# Mutating a minibinder against a DUF1795 protein

The binder covers one face of a β-sheet on a DUF1795 domain-containing protein from Myxococcota. Hydrophobic and polar side chains share this surface, with a helix along one edge and loops around the rim. The 73-residue binder lays its first helix across it.

Target sequence: METGAGAGTETATGTETETETQTMPRYEHTDVSFDVPRDWEDRSVVAFSVPAKPGQGMAANLVMTRDTLAAGEDLRRYGDRQLVEIARRLDGFQLHARQEITLGGQPALELRFGWRGQGGPLEQRLVFVAGRKPTVLSFTATMPRSEAARLDPVFDRILASVKLGQG

Starting binder: MKFSLSGDYEALLFVEFGAVLGYANSNDPELKKKGKKEFKELYEFLKKEFEKDPNISPQAYALYLAIKKFLNQ

Folding the sequences together gives this model.
Amino acid sequence: METGAGAGTETATGTETETETQTMPRYEHTDVSFDVPRDWEDRSVVAFSVPAKPGQGMAANLVMTRDTLAAGEDLRRYGDRQLVEIARRLDGFQLHARQEITLGGQPALELRFGWRGQGGPLEQRLVFVAGRKPTVLSFTATMPRSEAARLDPVFDRILASVKLGQG
Amino acid sequence: MKFSLSGDYEALLFVEFGAVLGYANSNDPELKKKGKKEFKELYEFLKKEFEKDPNISPQAYALYLAIKKFLNQ
């Protein structure tokens, strides 16, 4: 018998008595899990880095975070609002693609772009995905431009594996 | 590099953070040194923004606290 709470995604079990008095979602990660009260806000930031290899310049990475739609805002307007500021502020910004996609069964918006970072040209894939309203999940993949062709399939596989915790 | 933070434009901060994180974790010693310096500059930028408005962005605040703890070791 396994014990879990439904707000995360992983496992959920319970007894009839405990189900009525306690529905604390379980936070799970690769090496730790614990229960958190439902009314506490999840403000976690998740980051994974690929160890840099000689000649790559920088360590590719993936960052996941959360944001909130403004009142009356849909994902498309949210993403376009973010894109305008990104394009305005980044040195050498070049948009390669803006695509409305599906991720984990939910509407998502992917922005692919490059810019000139402090240590050389880099490429990013920024994916906004609709969570439980008004939550937006953001995935930001960062890679050196020279490695983008090699790493794009890796990021595609990561995105294809995304499962969203819908109750 | 000049960082910026607005509650309405949080994605830019995390785009910049991804770049800084990648440079700081480079195995090129010169790039790693520059990346670590920029990491500290990001911390100082966030510190000033949250002294002005501690409620500007909850997700950026979580990042700031993580960086503060790491750098204060």
């Amino acid at each position: 018998m396994e014990t879990g709470a439904g707000a995360g995604t992983e496992t959920a079990t319970g007894t009839e008595t405990e189900t009525e008095t306690q529905t604390m979602p379980r936070y799970e990660h690769t090496d730790v899990s614990f229960d958190v009260p439902r009314d506490w806000e999840d403000r976690s930031v998740v980051a994974f880095s690929v160890p840099a290899k000689p000649g790559q310049g920088m360590a590719a990475n993936l960052v996941m975070t959360r944001d909130t739609l403004a009142a009356g805002e849909d994902l498309r307007r949210y993403g376009d609002r973010q894109l305008v500021e990104i394009a305005r502020r980044l040195d050498g910004f070049q948009l390669h693609a803006r695509q409305e996609i599906t991720l984990g069964g939910q509407p998502a918006l992917e922005l692919r772009f490059g810019w000139r970072g402090q240590g050389g040209p880099l490429e990013q894939r920024l994916v906004f995905v609709a969570g439980r309203k008004p939550t937006v999940l953001s995935f930001t993949a960062t890679m050196p431009r020279s490695e983008a062709a090699r790493l794009d399939p890796v990021f595609d596989r990561i995105l294809a594996s995304v499962k969203l915790g819908q109750g | 590099m000049k960082f910026s933070l607005s509650g309405d434009y949080e994605a830019l901060l995390f785009v910049e953070f991804g770049a800084v994180l990648g440079y700081a974790n480079s195995n090129d010693p010169e790039l790693k040194k520059k990346g670590k310096k920029e990491f500290k500059e990001l911390y100082e930028f966030l510190k000033k923004e949250f002294e002005k408005d501690p409620n500007i962005s909850p997700q950026a605040y979580a990042l700031y606290l993580a960086i503060k703890k790491f750098l204060n070791q």

Structures and the effects of mutations all come from computation, not measurement. Each variant is built on and compared with the reference, the best design so far. Residues are the binder's unless marked as the target's.

## Asn8, Leu34 and Ile66

Problem: Is a variant with asparagine in place of Asp8, leucine in place of Lys34 and isoleucine in place of Ala66 predicted to bind better?

Solution: Yes, and it becomes the reference. Asn8 keeps the backbone hydrogen bonds to target Arg81 and Gln82. Leu34 packs against target Gln118, which lysine only grazed, and Ile66 brushes target Val45. The added packing may explain the gain.

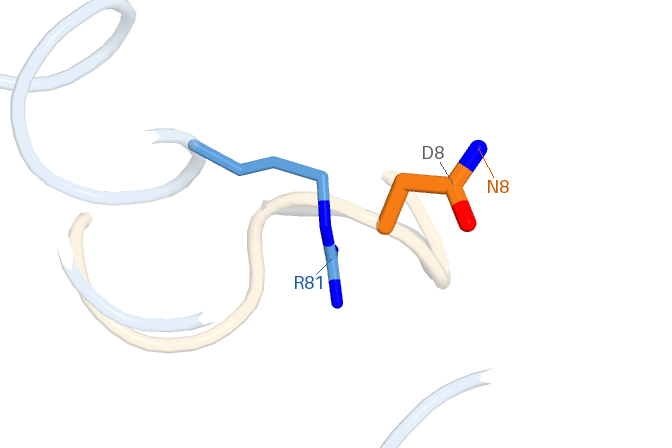
Asn8 beside target Arg81, with the old side chain gray, the new one orange and target residues blue. The close-ups each come from a single predicted structure, whose polar contacts are dashed; the discussion ignores those that don't recur across predictions.

## Ala4, Asn19, Ile22 and Val31

Problem: Do alanine in place of Ser4, asparagine in place of Ala19, isoleucine in place of Gly22 and valine in place of Leu31 weaken binding?

Solution: Yes, predicted binding is far weaker, with no reliable placement on the target. In the reference, Gly22 forms a backbone hydrogen bond with target Ala59, an approach that isoleucine could obstruct.

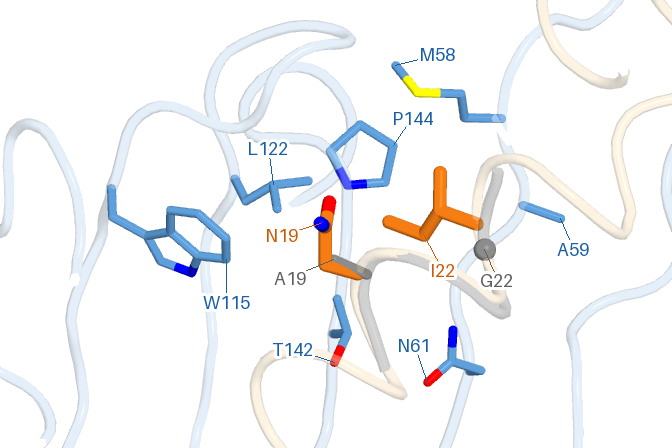
Ile22 and Asn19 with target Ala59 and Trp115.

## Ile1, Thr18 and Leu26

Problem: What's the verdict on isoleucine in place of Met1, threonine in place of Gly18 and leucine in place of Ser26?

Solution: Very unfavourable in the prediction, which settles on no dependable complex. Gly18's backbone normally bonds to target Asn61, and Ser26 to the backbone of target Gly57. Threonine may crowd the sheet, and leucine lacks serine's hydroxyl.

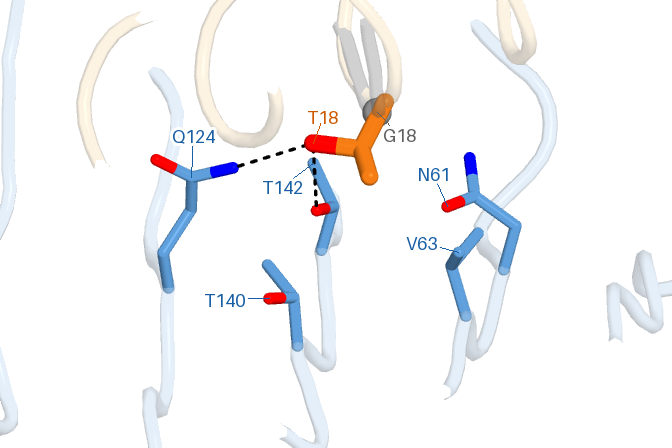
Thr18 with target Asn61 and Val63.

## Asn9 and Tyr45

Problem: Imagine asparagine in place of Tyr9 and tyrosine in place of Phe45. How would affinity compare?

Solution: Predicted affinity is roughly unchanged, so the reference stays. Position 9 loses target Arg81 but still touches target Glu85, suggesting its ring is dispensable. Neither residue at 45 makes lasting contact.

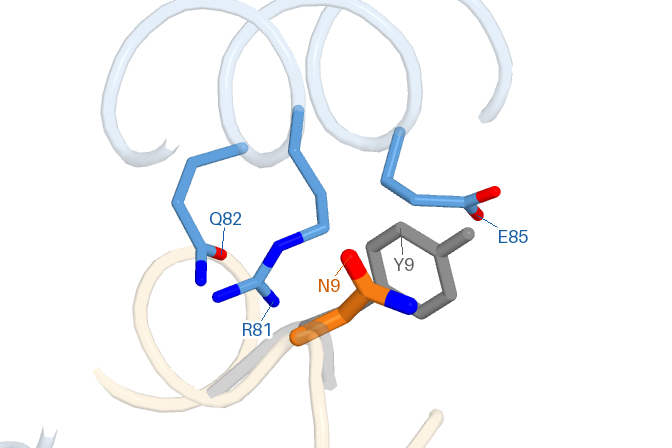
Asn9 with target Arg81, Gln82 and Glu85.

## Glu14, Tyr17 and His21

Problem: What is the net effect of glutamate in place of Phe14, tyrosine in place of Phe17 and histidine in place of Leu21?

Solution: A large predicted loss. Glu14 hydrogen-bonds to target Thr65, Ser138 and Thr140 but gives up phenylalanine's packing on target Val45. Burying a charge may cost more than those bonds repay. Tyr17 stays on target Val63, and His21 adds a bond to target Ser49.

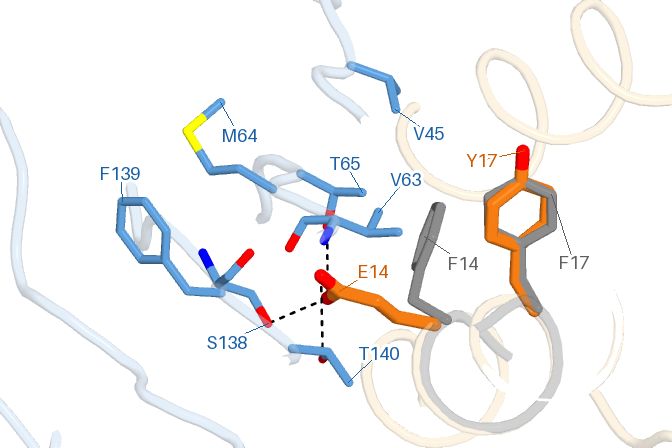
Glu14 and Tyr17 with target Val45, Val63 and Thr65.

## Phe23 and Asp26

Problem: Are phenylalanine in place of Tyr23 and aspartate in place of Ser26 beneficial, detrimental or neutral?

Solution: Detrimental, the model predicts. Phe23 loses tyrosine's hydrogen bonds to the backbone of target Gln118 and Gly119. Position 26 switches its bond from target Gly57 to target Met58, and neighbouring contacts shift, perhaps unsettling this loop.

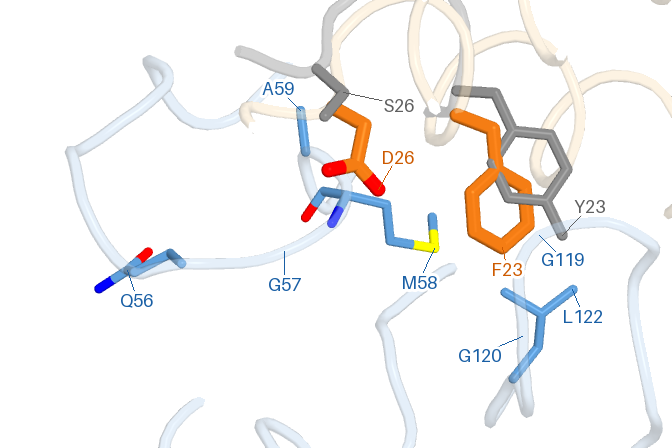
Phe23 and Asp26 with target Gly57, Met58 and Gly119.

## Glu1, Gly3 and Leu62

Problem: Do glutamate in place of Met1, glycine in place of Phe3 and leucine in place of Ala62 give a better binder?

Solution: No, it is predicted worse. Leu62 gains packing on target Val45, but positions 1 and 3 let go of target Trp115 and Arg89. Asn8's backbone bonds also vanish, suggesting a looser opening loop.

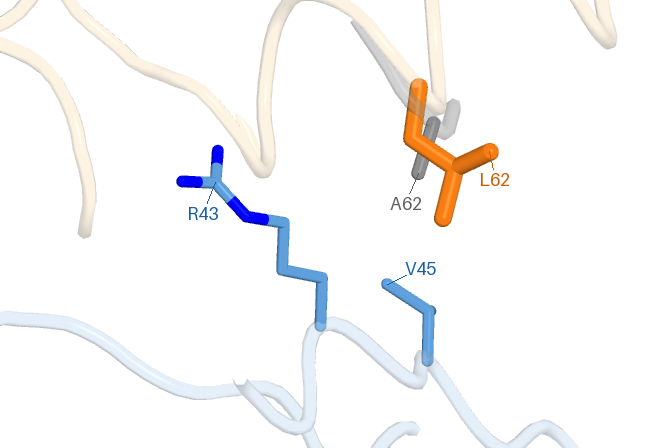
Leu62 with target Arg43 and Val45.

## Asp4, Tyr8 and Leu23

Problem: Do aspartate in place of Ser4, tyrosine in place of Asn8 and leucine in place of Tyr23 weaken binding?

Solution: Yes, predicted binding is weaker. Asp4 gains a salt bridge to target Arg89, but Tyr8 loses the backbone bonds to target Arg81 and Gln82. Leu23 only skims the loops that tyrosine engaged.

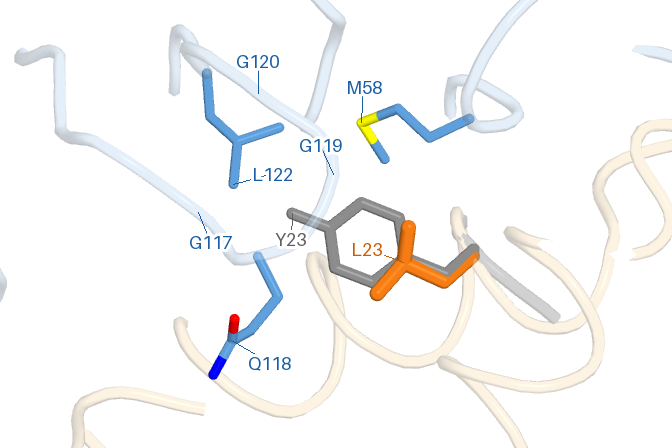
Leu23 with target Met58, Gln118 and Gly119.

## Asn9, Val10, Leu23 and Glu27

Problem: What's the verdict on asparagine in place of Tyr9, valine in place of Glu10, leucine in place of Tyr23 and glutamate in place of Asn27?

Solution: Favourable: predicted binding improves, making this the reference. Val10 packs against target Asp67, plausibly relieving repulsion between two acids. Glu27 lies against target Ala52 and Lys53, while Gly7 takes over Asn8's backbone bonds. Asn9 and Leu23 again shed contacts, so neither tyrosine appears essential.

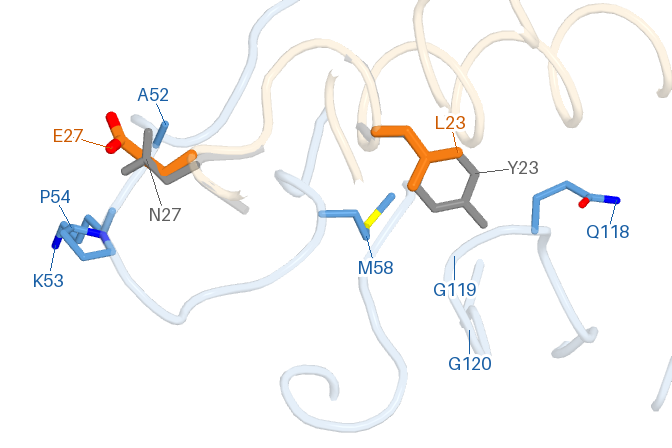
Leu23 and Glu27 with target Ala52, Lys53 and Met58.

## Phe12, Ser22, Gln23 and Phe34

Problem: Imagine phenylalanine in place of both Leu12 and Leu34, serine in place of Gly22 and glutamine in place of Leu23. How would affinity compare?

Solution: Predicted affinity is far lower. Both phenylalanines keep their partners, and Ser22 and Gln23 add bonds to target Ala59 and Gly119. These contacts don't explain the drop, though crowding at 12 or 22 is possible.

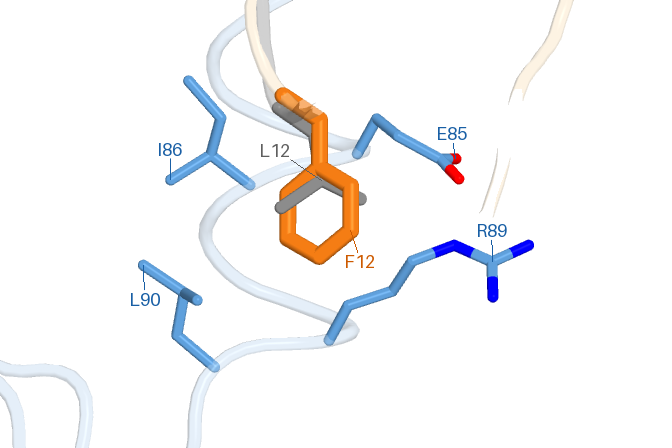
Phe12 with target Ile86, Arg89 and Leu90.

## Gly5 and Tyr17

Problem: What is the net effect of glycine in place of Leu5 and tyrosine in place of Phe17?

Solution: Essentially none is predicted, and the reference stays. Position 5 has no stable target contact either way, and both rings at 17 rest on target Val63.

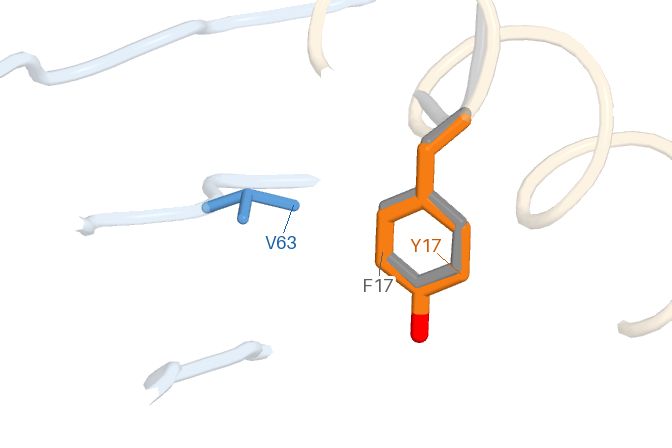
Tyr17 with target Val63.

## Ala7, Thr8, Asp10 and Asp11

Problem: How would you label alanine in place of Gly7, threonine in place of Asn8 and aspartate in place of both Val10 and Ala11?

Solution: Detrimental, by prediction. Thr8 picks up the backbone bonds lost at 7, and Asp11 bonds to target Tyr78 and Ser138. However, both aspartates sit near target Asp67, making repulsion a likely cost.

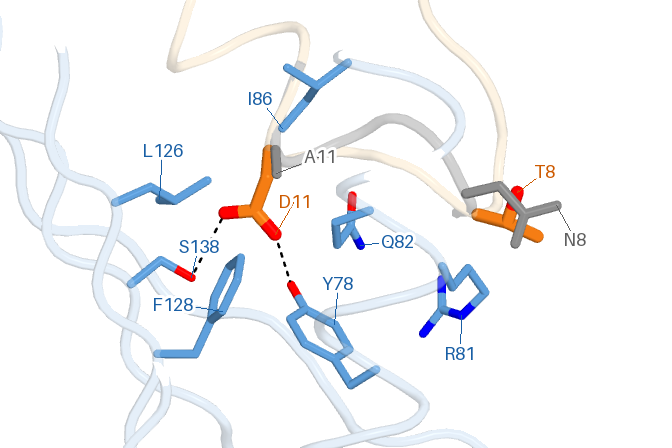
Asp11 and Thr8 with target Tyr78, Gln82 and Phe128.

## Asn19 and Phe21

Problem: Do asparagine in place of Ala19 and phenylalanine in place of Leu21 give a better binder?

Solution: No, it is predicted comparable and is not kept. Asn19 extends from target Trp115 to Leu122, and Phe21 from target Asn61 to Ala47 and Ser49. Both sites seem to have spare room.

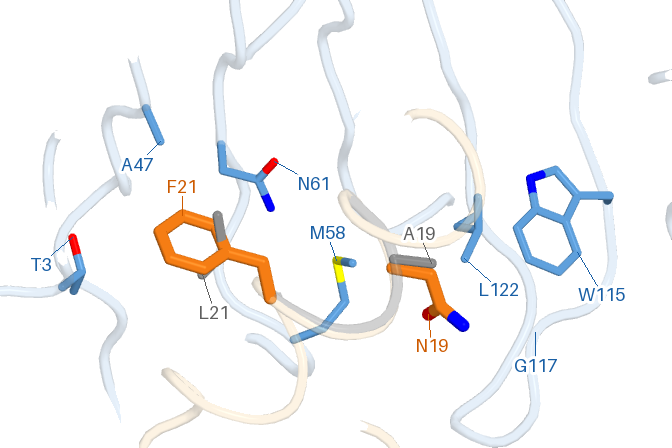
Asn19 and Phe21 with target Ala47, Asn61 and Trp115.

## Leu14, Val19, Met23 and Asp62

Problem: Do leucine in place of Phe14, valine in place of Ala19, methionine in place of Leu23 and aspartate in place of Ala62 weaken binding?

Solution: Yes, in the prediction. Val19 reaches target Leu122, Met23 remains peripheral and Asp62 forms a salt bridge with target Arg43. Like glutamate earlier, Leu14 loses target Val45, suggesting the ring's reach matters.

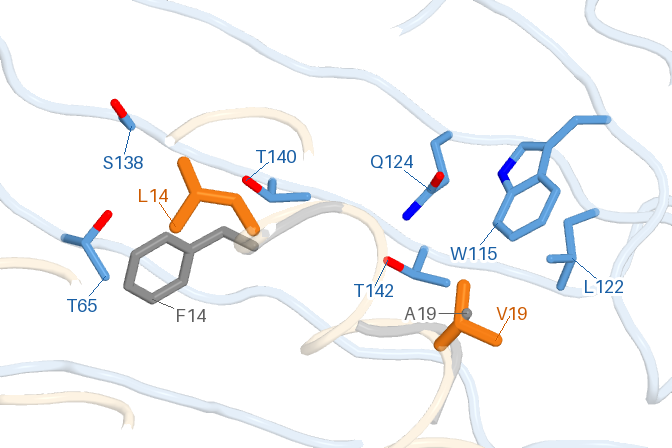
Val19 and Leu14 with target Thr65, Trp115 and Leu122.

## His9, Lys11, Asn34 and Gln58

Problem: What's the verdict on histidine in place of Asn9, lysine in place of Ala11, asparagine in place of Leu34 and glutamine in place of Pro58?

Solution: Very unfavourable for predicted binding. Lys11 bonds to target Thr65 and Ser138 but puts a charge against target Phe128, where alanine probably fits better. Asn34 largely releases target Gln118, while His9 and Gln58 keep their partners.

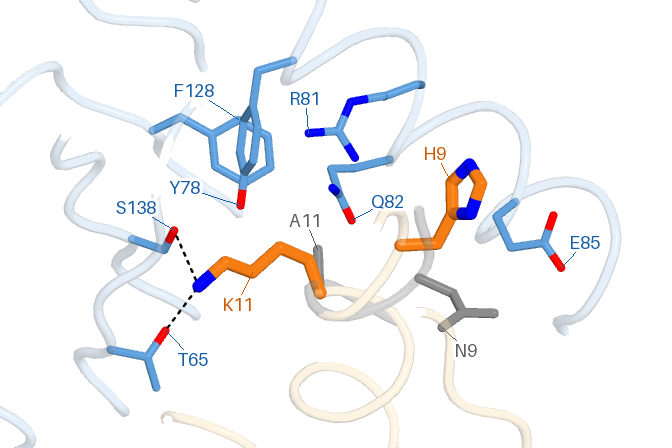
Lys11 and His9 with target Thr65, Glu85 and Phe128.

## Val26 and Pro27

Problem: Imagine valine in place of Ser26 and proline in place of Glu27. How would affinity compare?

Solution: Predicted affinity is far lower. Val26 trades the hydrogen bond to target Gly57 for packing on target Met58. Pro27 still touches target Ala52 and Lys53 but may strain the loop.

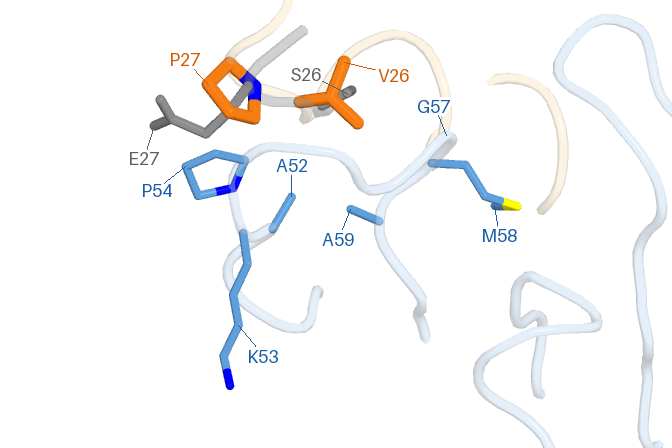
Val26 and Pro27 with target Lys53, Gly57 and Met58.

## Tyr17 and Glu69

Problem: What is the net effect of tyrosine in place of Phe17 and glutamate in place of Lys69?

Solution: A predicted gain, and both are kept. Tyr17 still rests on target Val63, and position 69 has no persistent target contact, so the contacts leave this unexplained. Tyr17's earlier neutral pairing with Gly5 hints at a role for Glu69, without isolating it.

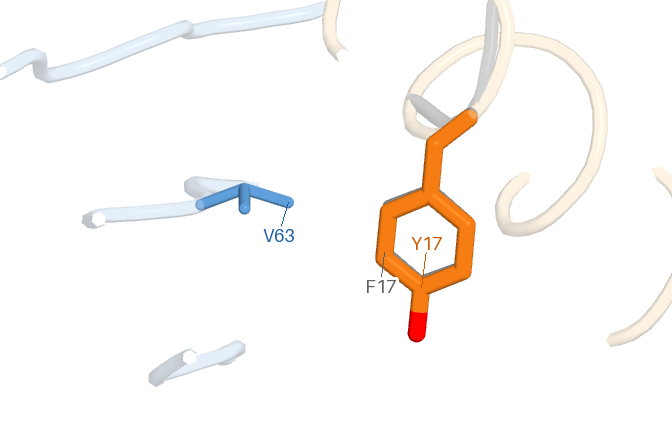
Tyr17 beside target Val63.

## What this target wants

That last variant is the best overall, predicted to bind far better than the starting design and with a confidently modelled interface. It carries Asn8, Asn9, Val10, Tyr17, Leu23, Glu27, Leu34, Ile66 and Glu69.

Final binder: MKFSLSGNNVALLFVEYGAVLGLANSEDPELKKLGKKEFKELYEFLKKEFEKDPNISPQAYALYLIIKEFLNQ

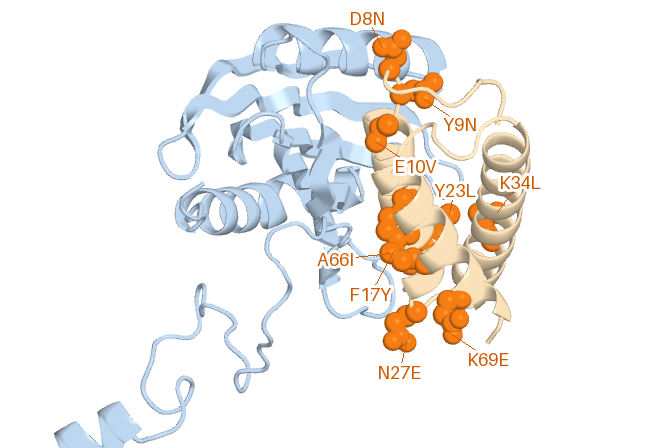
The final complex, with the target pale blue, the binder pale orange and mutated side chains as orange spheres.

Because mutations come in groups, the lessons for single positions are inferences. The predictions favor a largely hydrophobic first helix: small Ala11 against target Phe128, Leu12 against target Ile86 and Leu90, Phe14 over target Val45, Val15 against target Phe113 and Trp115, and an aromatic ring at 17 on target Val63.

They also favor glycine at 18 and 22, where the backbone bonds to the target, and Ser26 for its bond to target Gly57. At the edges, they support an opening loop anchored to target Arg81 and Gln82, an uncharged residue at 10 and leucine at 34.

The changes to avoid are acids near target Asp67, charges at 11 or 14, and added bulk at 18 or 22. Extra hydrogen bonds or salt bridges are no guarantee, since several variants gain them and are still predicted to bind worse.